# Mutating a nanobody against a bacterial response regulatory domain-containing protein

The target was a bacterial response regulatory domain-containing protein: MSKVIVIDDEPFILMMIEDKLKKAKIDVVTLKESKNALEIVRKEKPDLIILDWMMPELSGIDLCRQLKSDPELSGIHIFMLTAKGQDADEHMGLQCGVERYITKPFSPKSLLEMVQETIGTNNS

The starting nanobody, numbered sequentially along its chain, was: QLQLVESGGGLVQAGGSMRLSCAASGSIIDAYMGWHRQAPGKQRELVAAILSDLTAYDDSVKGRFTISRDNTKNTVYLQMNSLKVEDTAVYYCARIVDDDYGSYYWGQGTQVTVSS

Computed backbone of the complex, before any changes:
């Protein structure tokens, strides 16, 4: 079973993503904050991490840099959740190795399709 | 079309409890249902939501409020405990339109007033 970690300080976004992915038989771990995220990623060993860009203390881009700099974690796929008007942040994310940007508000159906394309849960 | 009717509001002293109900005119199975509130002079804010077996709460009410539903009665509930003056607001039941985050069907609201 594919595993995804979602990190966002908005509990209602976590709920919507979790429901959609679980219904598609994807194992989901949700985190409300970036604190201790690396420890949890090492334990859970996800196929994909969905990161919110704007989080207190450690931003999504800072966490992405930490993930990509660790040889054990650098192979994990990363999607970034962004708000409208954060185009400059997208450039920094591409330099970090973020595979996809997802602008809020988003369609959970479209999110699921992108997840399935990335972690290979499609029936191909 | 879909109608949402709130009830159960009123006057309550701080520290008290109150249960709100939201009766829907149609099935709420697999629907994203939520309670929002609007205090005087403030914007409407999402307080609690339920989707399938998942629930979520705003931090200001977590541990004090509980959202639940009865699918056979097409009714969503908000149990509010340890009420504070800051909880005073008009409480609205809402349902997300299809799979479109941010678009809602709204009820007309029920007033909750918490006195000190």
């Amino acid at each position: 079973m594919s595993k995804v970690i979602v990190i966002d300080d908005e509990p209602f976004i976590l709920m919507m993503i979790e429901d959609k992915l679980k219904k598609a038989k994807i194992d989901v771990v949700t985190l409300k904050e970036s604190k201790n995220a690396l420890e949890i990623v090492r334990k859970e060993k996800p196929d994909l991490i969905i990161l919110d860009w704007m989080m207190p203390e450690l931003s999504g881009i800072d966490l992405c840099r930490q993930l990509k700099s660790d040889p054990e974690l650098s192979g994990i796929h990363i999607f970034m959740l962004t708000a409208k008007g954060q185009d400059a942040d997208e450039h920094m994310g591409l330099q970090c190795g973020v595979e996809r940007y997802i602008t809020k508000p988003f369609s959970p159906k479209s999110l699921l399709e992108m997840v399935q394309e990335t972690i290979g849960t499609n029936n191909s | 079309q879909l109608q949402l009717v709130e009830s159960g509001g009123g006057l309550v002293q701080a520290g008290g409890s109150m249960r709100l109900s939201c009766a829907a005119s149609g099935s709420i199975i697999d629907a994203y249902m939520g309670w929002h509130r609007q205090a005087p002079g403030k914007q409407r804010e999402l307080v609690a939501a339920i989707l399938s077996d998942l629930t979520a709460y705003d931090d200001s009410v977590k541990g004090r409020f509980t959202i639940s539903r009865d699918n056979t009665k097409n009714t969503v509930y908000l149990q509010m405990n340890s009420l504070k003056v800051e909880d005073t607001a008009v409480y609205y039941c809402a349902r997300i339109v299809d799979d479109d985050y941010g678009s809602y069907y709204w009820g007309q609201g029920t007033q909750v007033t918490v006195s000190s």

All structures and effects on binding were computed rather than measured.

## Round 1: A49→V/A56→V

A49→V/A56→V was predicted to impair binding severely relative to the starting baseline. Both CDR2 alanines had rested on target F12, with A56 also meeting target P11 and M15. The mutant could not be placed reliably, perhaps because this snug patch left no room for a branched side chain at one or both positions.

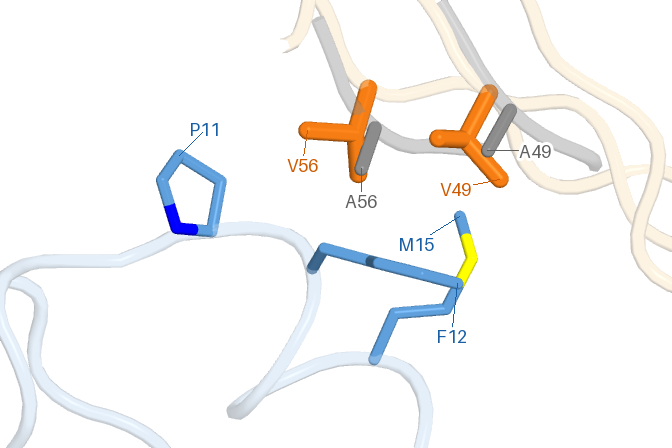
A49→V and A56→V, with old side chains in gray and new ones in orange, beside target P11, F12 and M15 in blue. In every panel, a dashed line is a polar contact in that particular model; the discussion ignores those that don't recur across predictions.

## Round 2: L54→K/Y101→I

L54→K/Y101→I came out far behind in the prediction. Binder L54 had lain across target M15, E18 and D19, while Y101 in CDR3 covered target M16 and P105. Lysine might seem suited to the two acids, but no dependable pose emerged to show such a pairing.

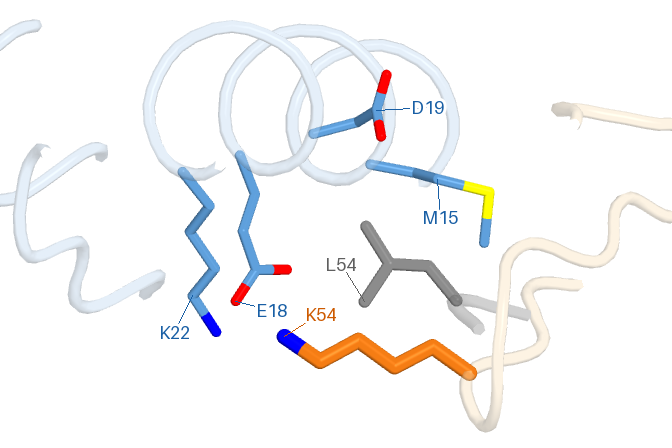
L54→K near target M15, E18, D19 and K22.

## Round 3: L54→G/Y101→L

L54→G/Y101→L was predicted to destabilize the complex greatly. Glycine removed the side chain that had lain along the target helix, and leucine replaced the ring against target M16 and P105. Lost packing surface was a plausible cause, though the mutant's pose was too uncertain to tell.

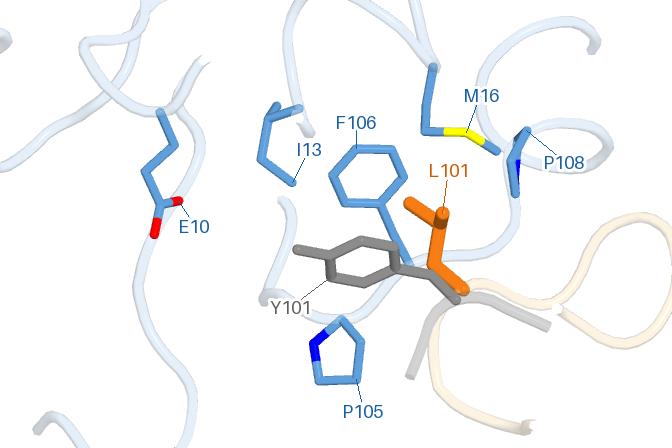
Y101→L among target I13, M16, P105, F106 and P108.

## Round 4: Y32→I/L54→N

With Y32→I/L54→N, the design fell behind in the prediction. In CDR1, Y32 had touched target M15 and M16, whereas I32 met F12 and M16. The shorter, polar binder N54 only grazed target M15. The nanobody shifted, gaining contacts with target F12 and F106 but losing its D30 salt bridge to target K23 and its S52 hydrogen bonds to target D19 and K23, apparently a poor trade.

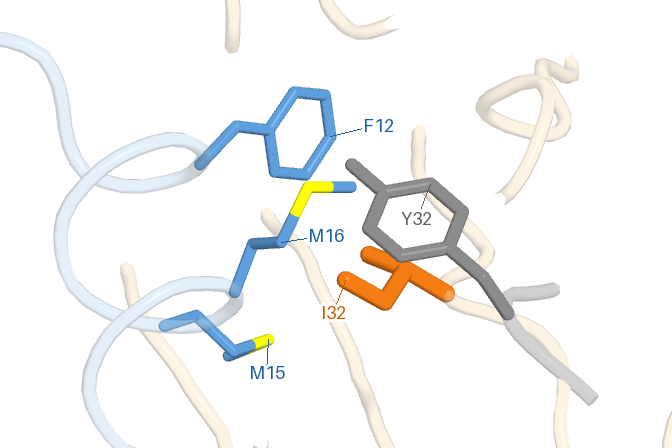
Y32→I beside target F12, M15 and M16.

## Round 5: A49→L/L51→Y

A49→L/L51→Y was predicted to impair binding sharply, and gave no trustworthy pose. Binder A49 had sat against target F12, and binder L51 against target M15 and D19. Both replacements added bulk to CDR2, so crowding against the helix was a reasonable guess, as in round 1.

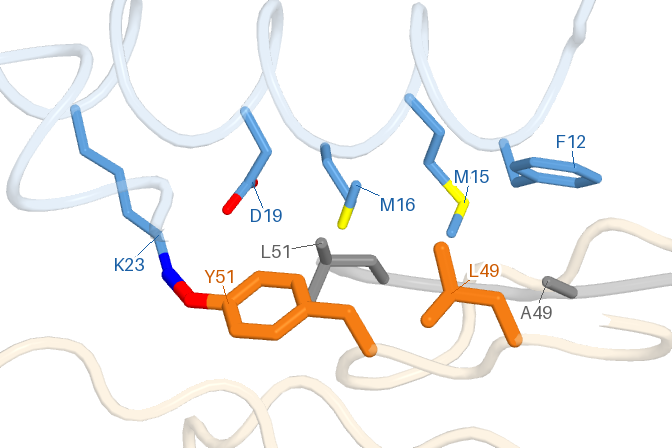
A49→L and L51→Y facing target F12, M15, M16, D19 and K23.

## Round 6: T55→I/Y57→F

T55→I/Y57→F left predicted binding essentially unchanged, and the start remained the baseline. Before and after, binder position 55 only brushed target M15, and position 57 skimmed target P11 and F12. Neither CDR2 hydroxyl seemed to matter much at these peripheral sites.

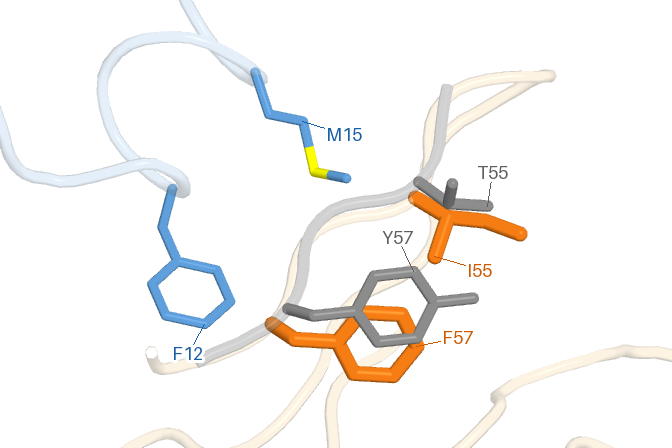
T55→I and Y57→F near target F12 and M15.

## Round 7: Y32→L/S52→G

Y32→L/S52→G was predicted to destabilize the complex. Like isoleucine earlier, binder L32 kept target M16 but exchanged M15 for F12. Glycine lacked the serine hydroxyl, and the hydrogen bonds to target D19 and K23 disappeared, while binder L54 left target M15 and D19. New packing on target P11, F12 and F106 apparently could not compensate.

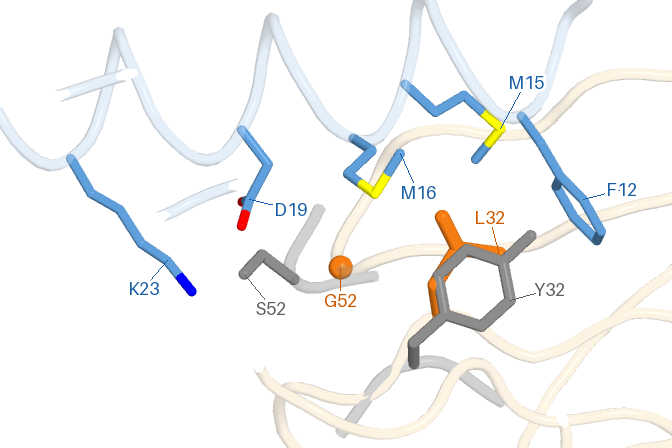
Y32→L and S52→G with target F12, M15, M16, D19 and K23.

## Round 8: Y32→W/L51→I

Y32→W/L51→I was predicted to improve binding and became the baseline. Binder W32 held on to target M15 but not M16, and binder I51 met target M15 and D19 just as leucine had. Binder D58 also settled against target F12. The broader ring or the β-branched side chain may have fitted better around target M15, but their effects could not be separated.

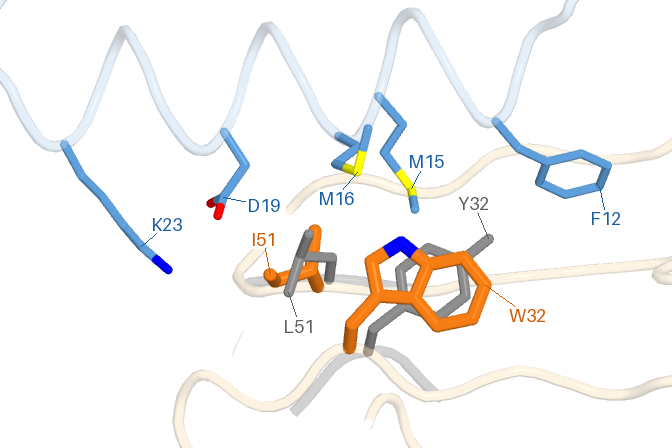
Y32→W and L51→I with target F12, M15, M16, D19 and K23.

## Round 9: T55→V/D99→Y

T55→V/D99→Y came out ahead in the prediction, and both mutations were carried forward. Binder V55 still only skirted target M15. In CDR3, D99 had formed a salt bridge with target K20 and touched P108; the tyrosine instead lay on hydrophobic target F12 and I13, reasonable partners for a ring.

Binder D100 gained packing on target P105 and a hydrogen bond to the F106 backbone. Target M16 passed from binder Y101 to W32, while binder L54 and D58 lost target M15 and F12, respectively. The benefit may have come from this wider rearrangement.

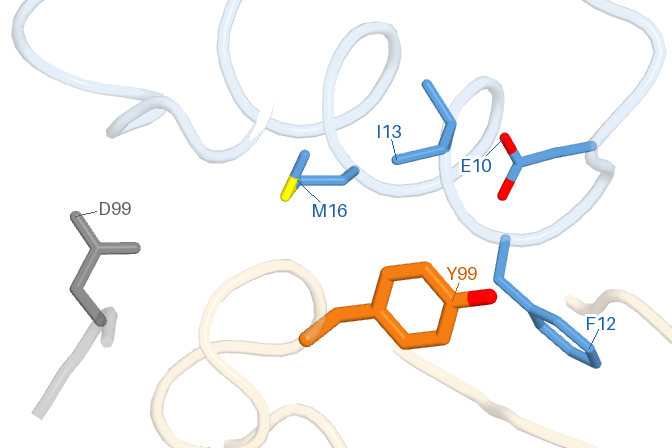
D99→Y near target E10, F12, I13 and M16, with the old binder laid onto the new pose.

## Round 10: I96→A/Y99→D

I96→A/Y99→D was predicted to stabilize the complex further and gave the next baseline. By then binder I96 had no persistent target contact, and neither did the alanine. The restored binder D99 traded the tyrosine's packing for the salt bridge with target K20. Binder D100 left target P105 to rest against S107 and hydrogen-bond to it, binder D58 regained target F12, and binder W32 drew back from target M15 and M16.

Because aspartate had occupied position 99 before round 9, its return alone could not explain the progress over both rounds. The smaller A96 may have let CDR3 settle differently.

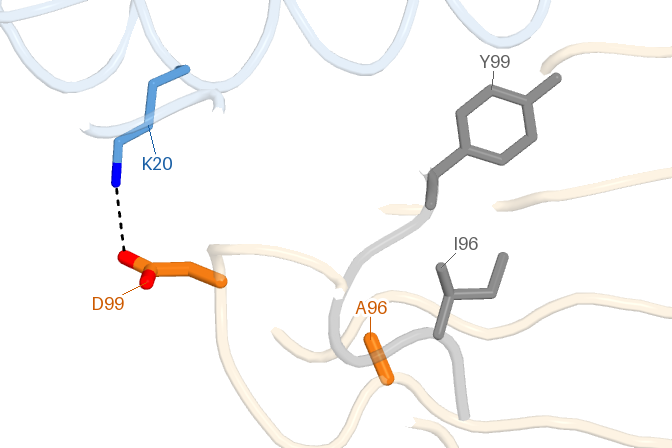
I96→A and Y99→D with target K20, the old binder superimposed on the new pose.

## Round 11: I50→V/L54→Y

The prediction put I50→V/L54→Y far behind the baseline. Binder position 50 remained at the fringe of target M15, and binder Y54 lay on target E18 and D19 as leucine had. These contacts did not explain so large a loss.

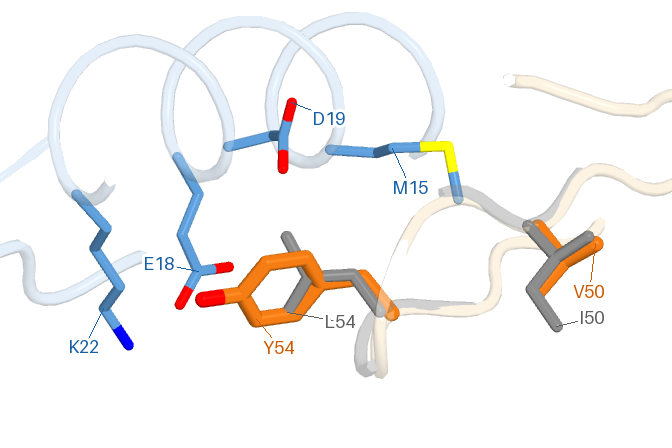
I50→V and L54→Y beside target M15, E18, D19 and K22.

## Round 12: L54→H/D100→M

L54→H/D100→M was predicted to impair binding heavily. Binder H54 kept target E18 and D19 and, along with binder W32, picked up target M15. Binder M100 still touched target S107 but lost the aspartate's hydrogen bonds to that serine and to the K109 backbone. Methionine is a poor hydrogen-bond acceptor, which may account for part of the loss.

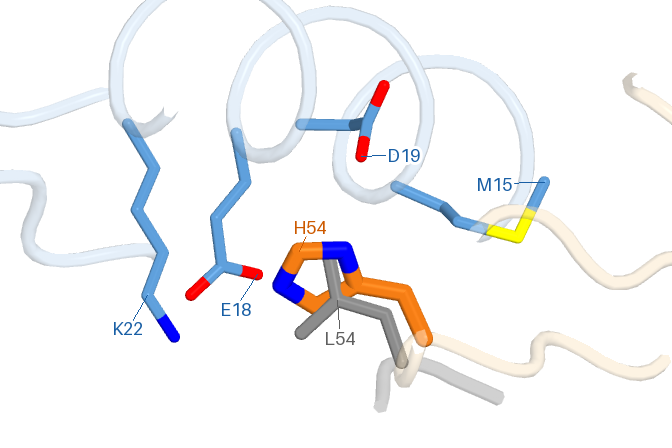
L54→H against target M15, E18, D19 and K22.

## Round 13: I28→V/W32→Y

I28→V/W32→Y came out behind in the prediction. Neither side chain at binder position 28 engaged the target consistently. Binder Y32 packed against target M15, which tryptophan had merely brushed, and binder L54 reached it too. The added contacts did not explain the decline, although the result agreed with round 8 in suggesting a preference for tryptophan.

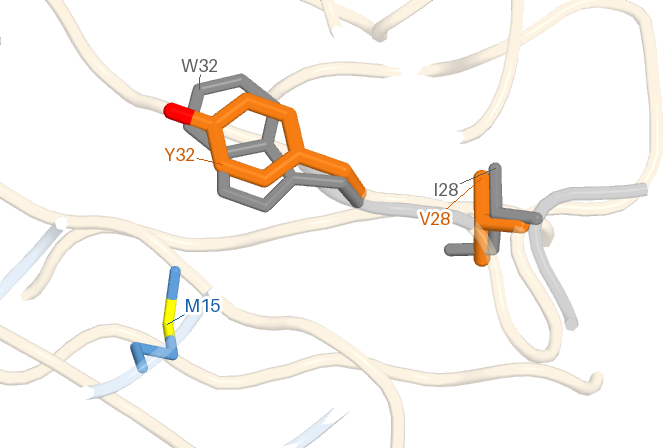
I28→V and W32→Y with target M15.

## Round 14: I50→M/D100→E

I50→M/D100→E was predicted to destabilize the complex severely. Binder position 50 again hardly reached target M15. Binder E100 kept the charge but lost the contacts with target S107 and K109, suggesting that the extra methylene misplaced the carboxylate. Binder A49 and Y101 also lost target M15 and P108, respectively.

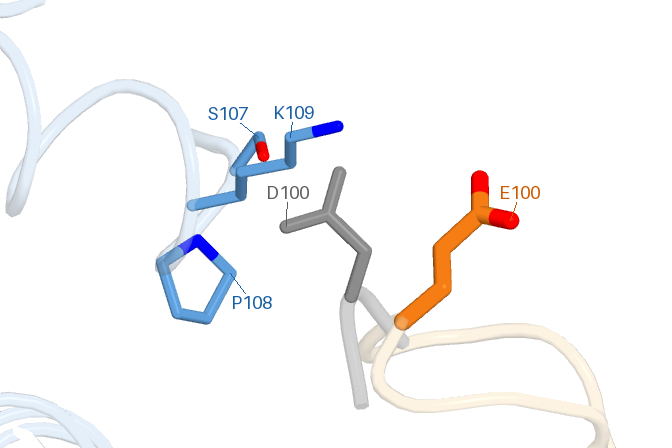
D100→E beside target S107, P108 and K109.

## Round 15: D100→Y/Y101→F

D100→Y/Y101→F came out about level in the prediction and was not kept. Binder Y100 gave up the hydrogen bonds to target S107 and K109 for packing on F12, I13 and M16. Binder F101 kept target M16, left P108 and spread over I13, K104, P105 and F106. The nanobody's W32 gained target F12, M15 and M16, but its D99 salt bridge broke and its A49 lost target M15. Aromatic packing seemed roughly to offset the lost polar bonds.

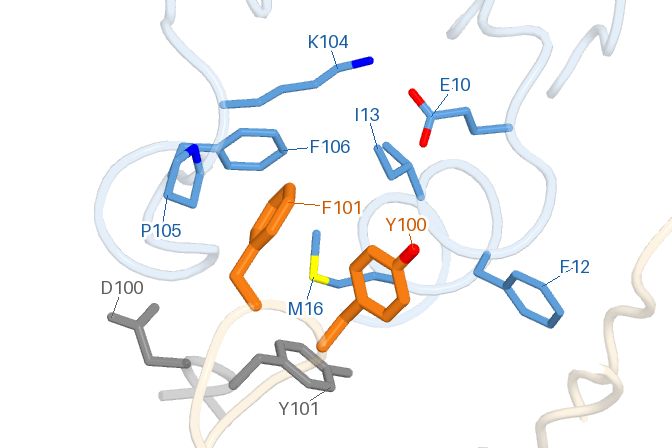
D100→Y and Y101→F near target F12, I13, M16, P105 and F106, with the old binder overlaid on the new pose.

## Round 16: D53→G/V55→T

D53→G/V55→T made little difference to predicted binding, so the baseline stood. Binder position 53 had no lasting target contact in either form, and position 55 stayed marginal to target M15, consistent with its tolerance in round 6.

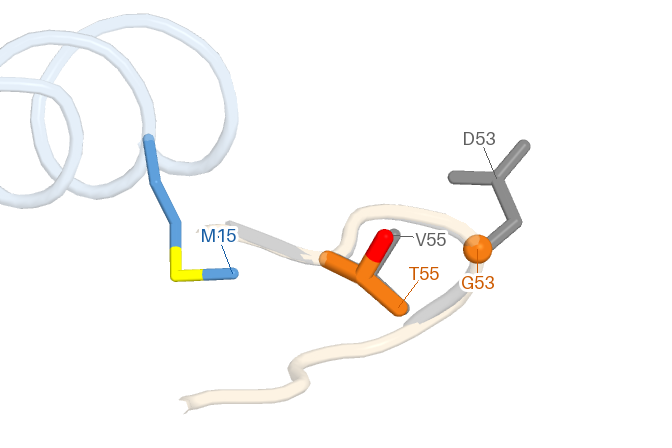
D53→G and V55→T near target M15.

## The design with Y32→W/L51→I/T55→V/I96→A

The best design came from round 10 and was predicted to bind far better than the start: QLQLVESGGGLVQAGGSMRLSCAASGSIIDAWMGWHRQAPGKQRELVAAIISDLVAYDDSVKGRFTISRDNTKNTVYLQMNSLKVEDTAVYYCARAVDDDYGSYYWGQGTQVTVSS

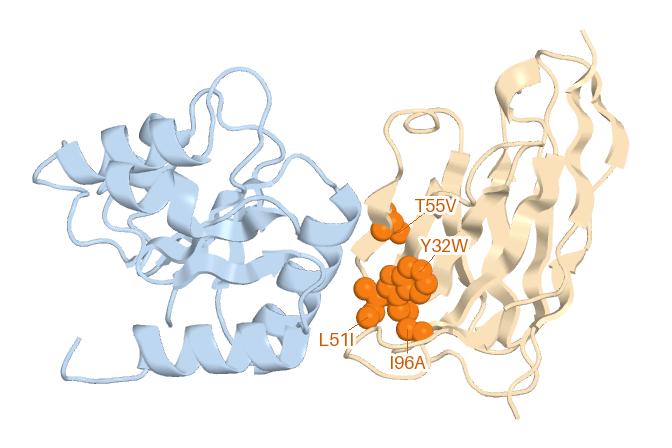
The final complex, with the target pale blue, the binder pale orange and side chains that differ from the start as orange spheres.

The predictions favored a close, largely nonpolar fit over target P11, F12 and M15, supplied by binder L46, A49, I51 and A56, with D58 alongside. Further along the helix, they favored binder L54 against target E18 and D19, and a small hydrogen-bonding S52 at target D19 and K23. Tryptophan appeared preferable at binder position 32 despite little final contact.

Around this patch, the favored design paired binder acids D59 and D99 with target K32 and K20, respectively. Its short D100 hydrogen-bonded to target S107 and the K109 backbone, and its aromatic Y101 covered target M16 and P108, although binder Y100 with F101 offered a comparable alternative.

Since all mutations came in pairs, the cautions remained inferences. On the nanobody, the predictions argued against enlarging A49 or A56, replacing I50 or L54, removing the S52 hydroxyl, putting aliphatic residues at 32 or 101, or substituting a longer, flexible side chain for D100.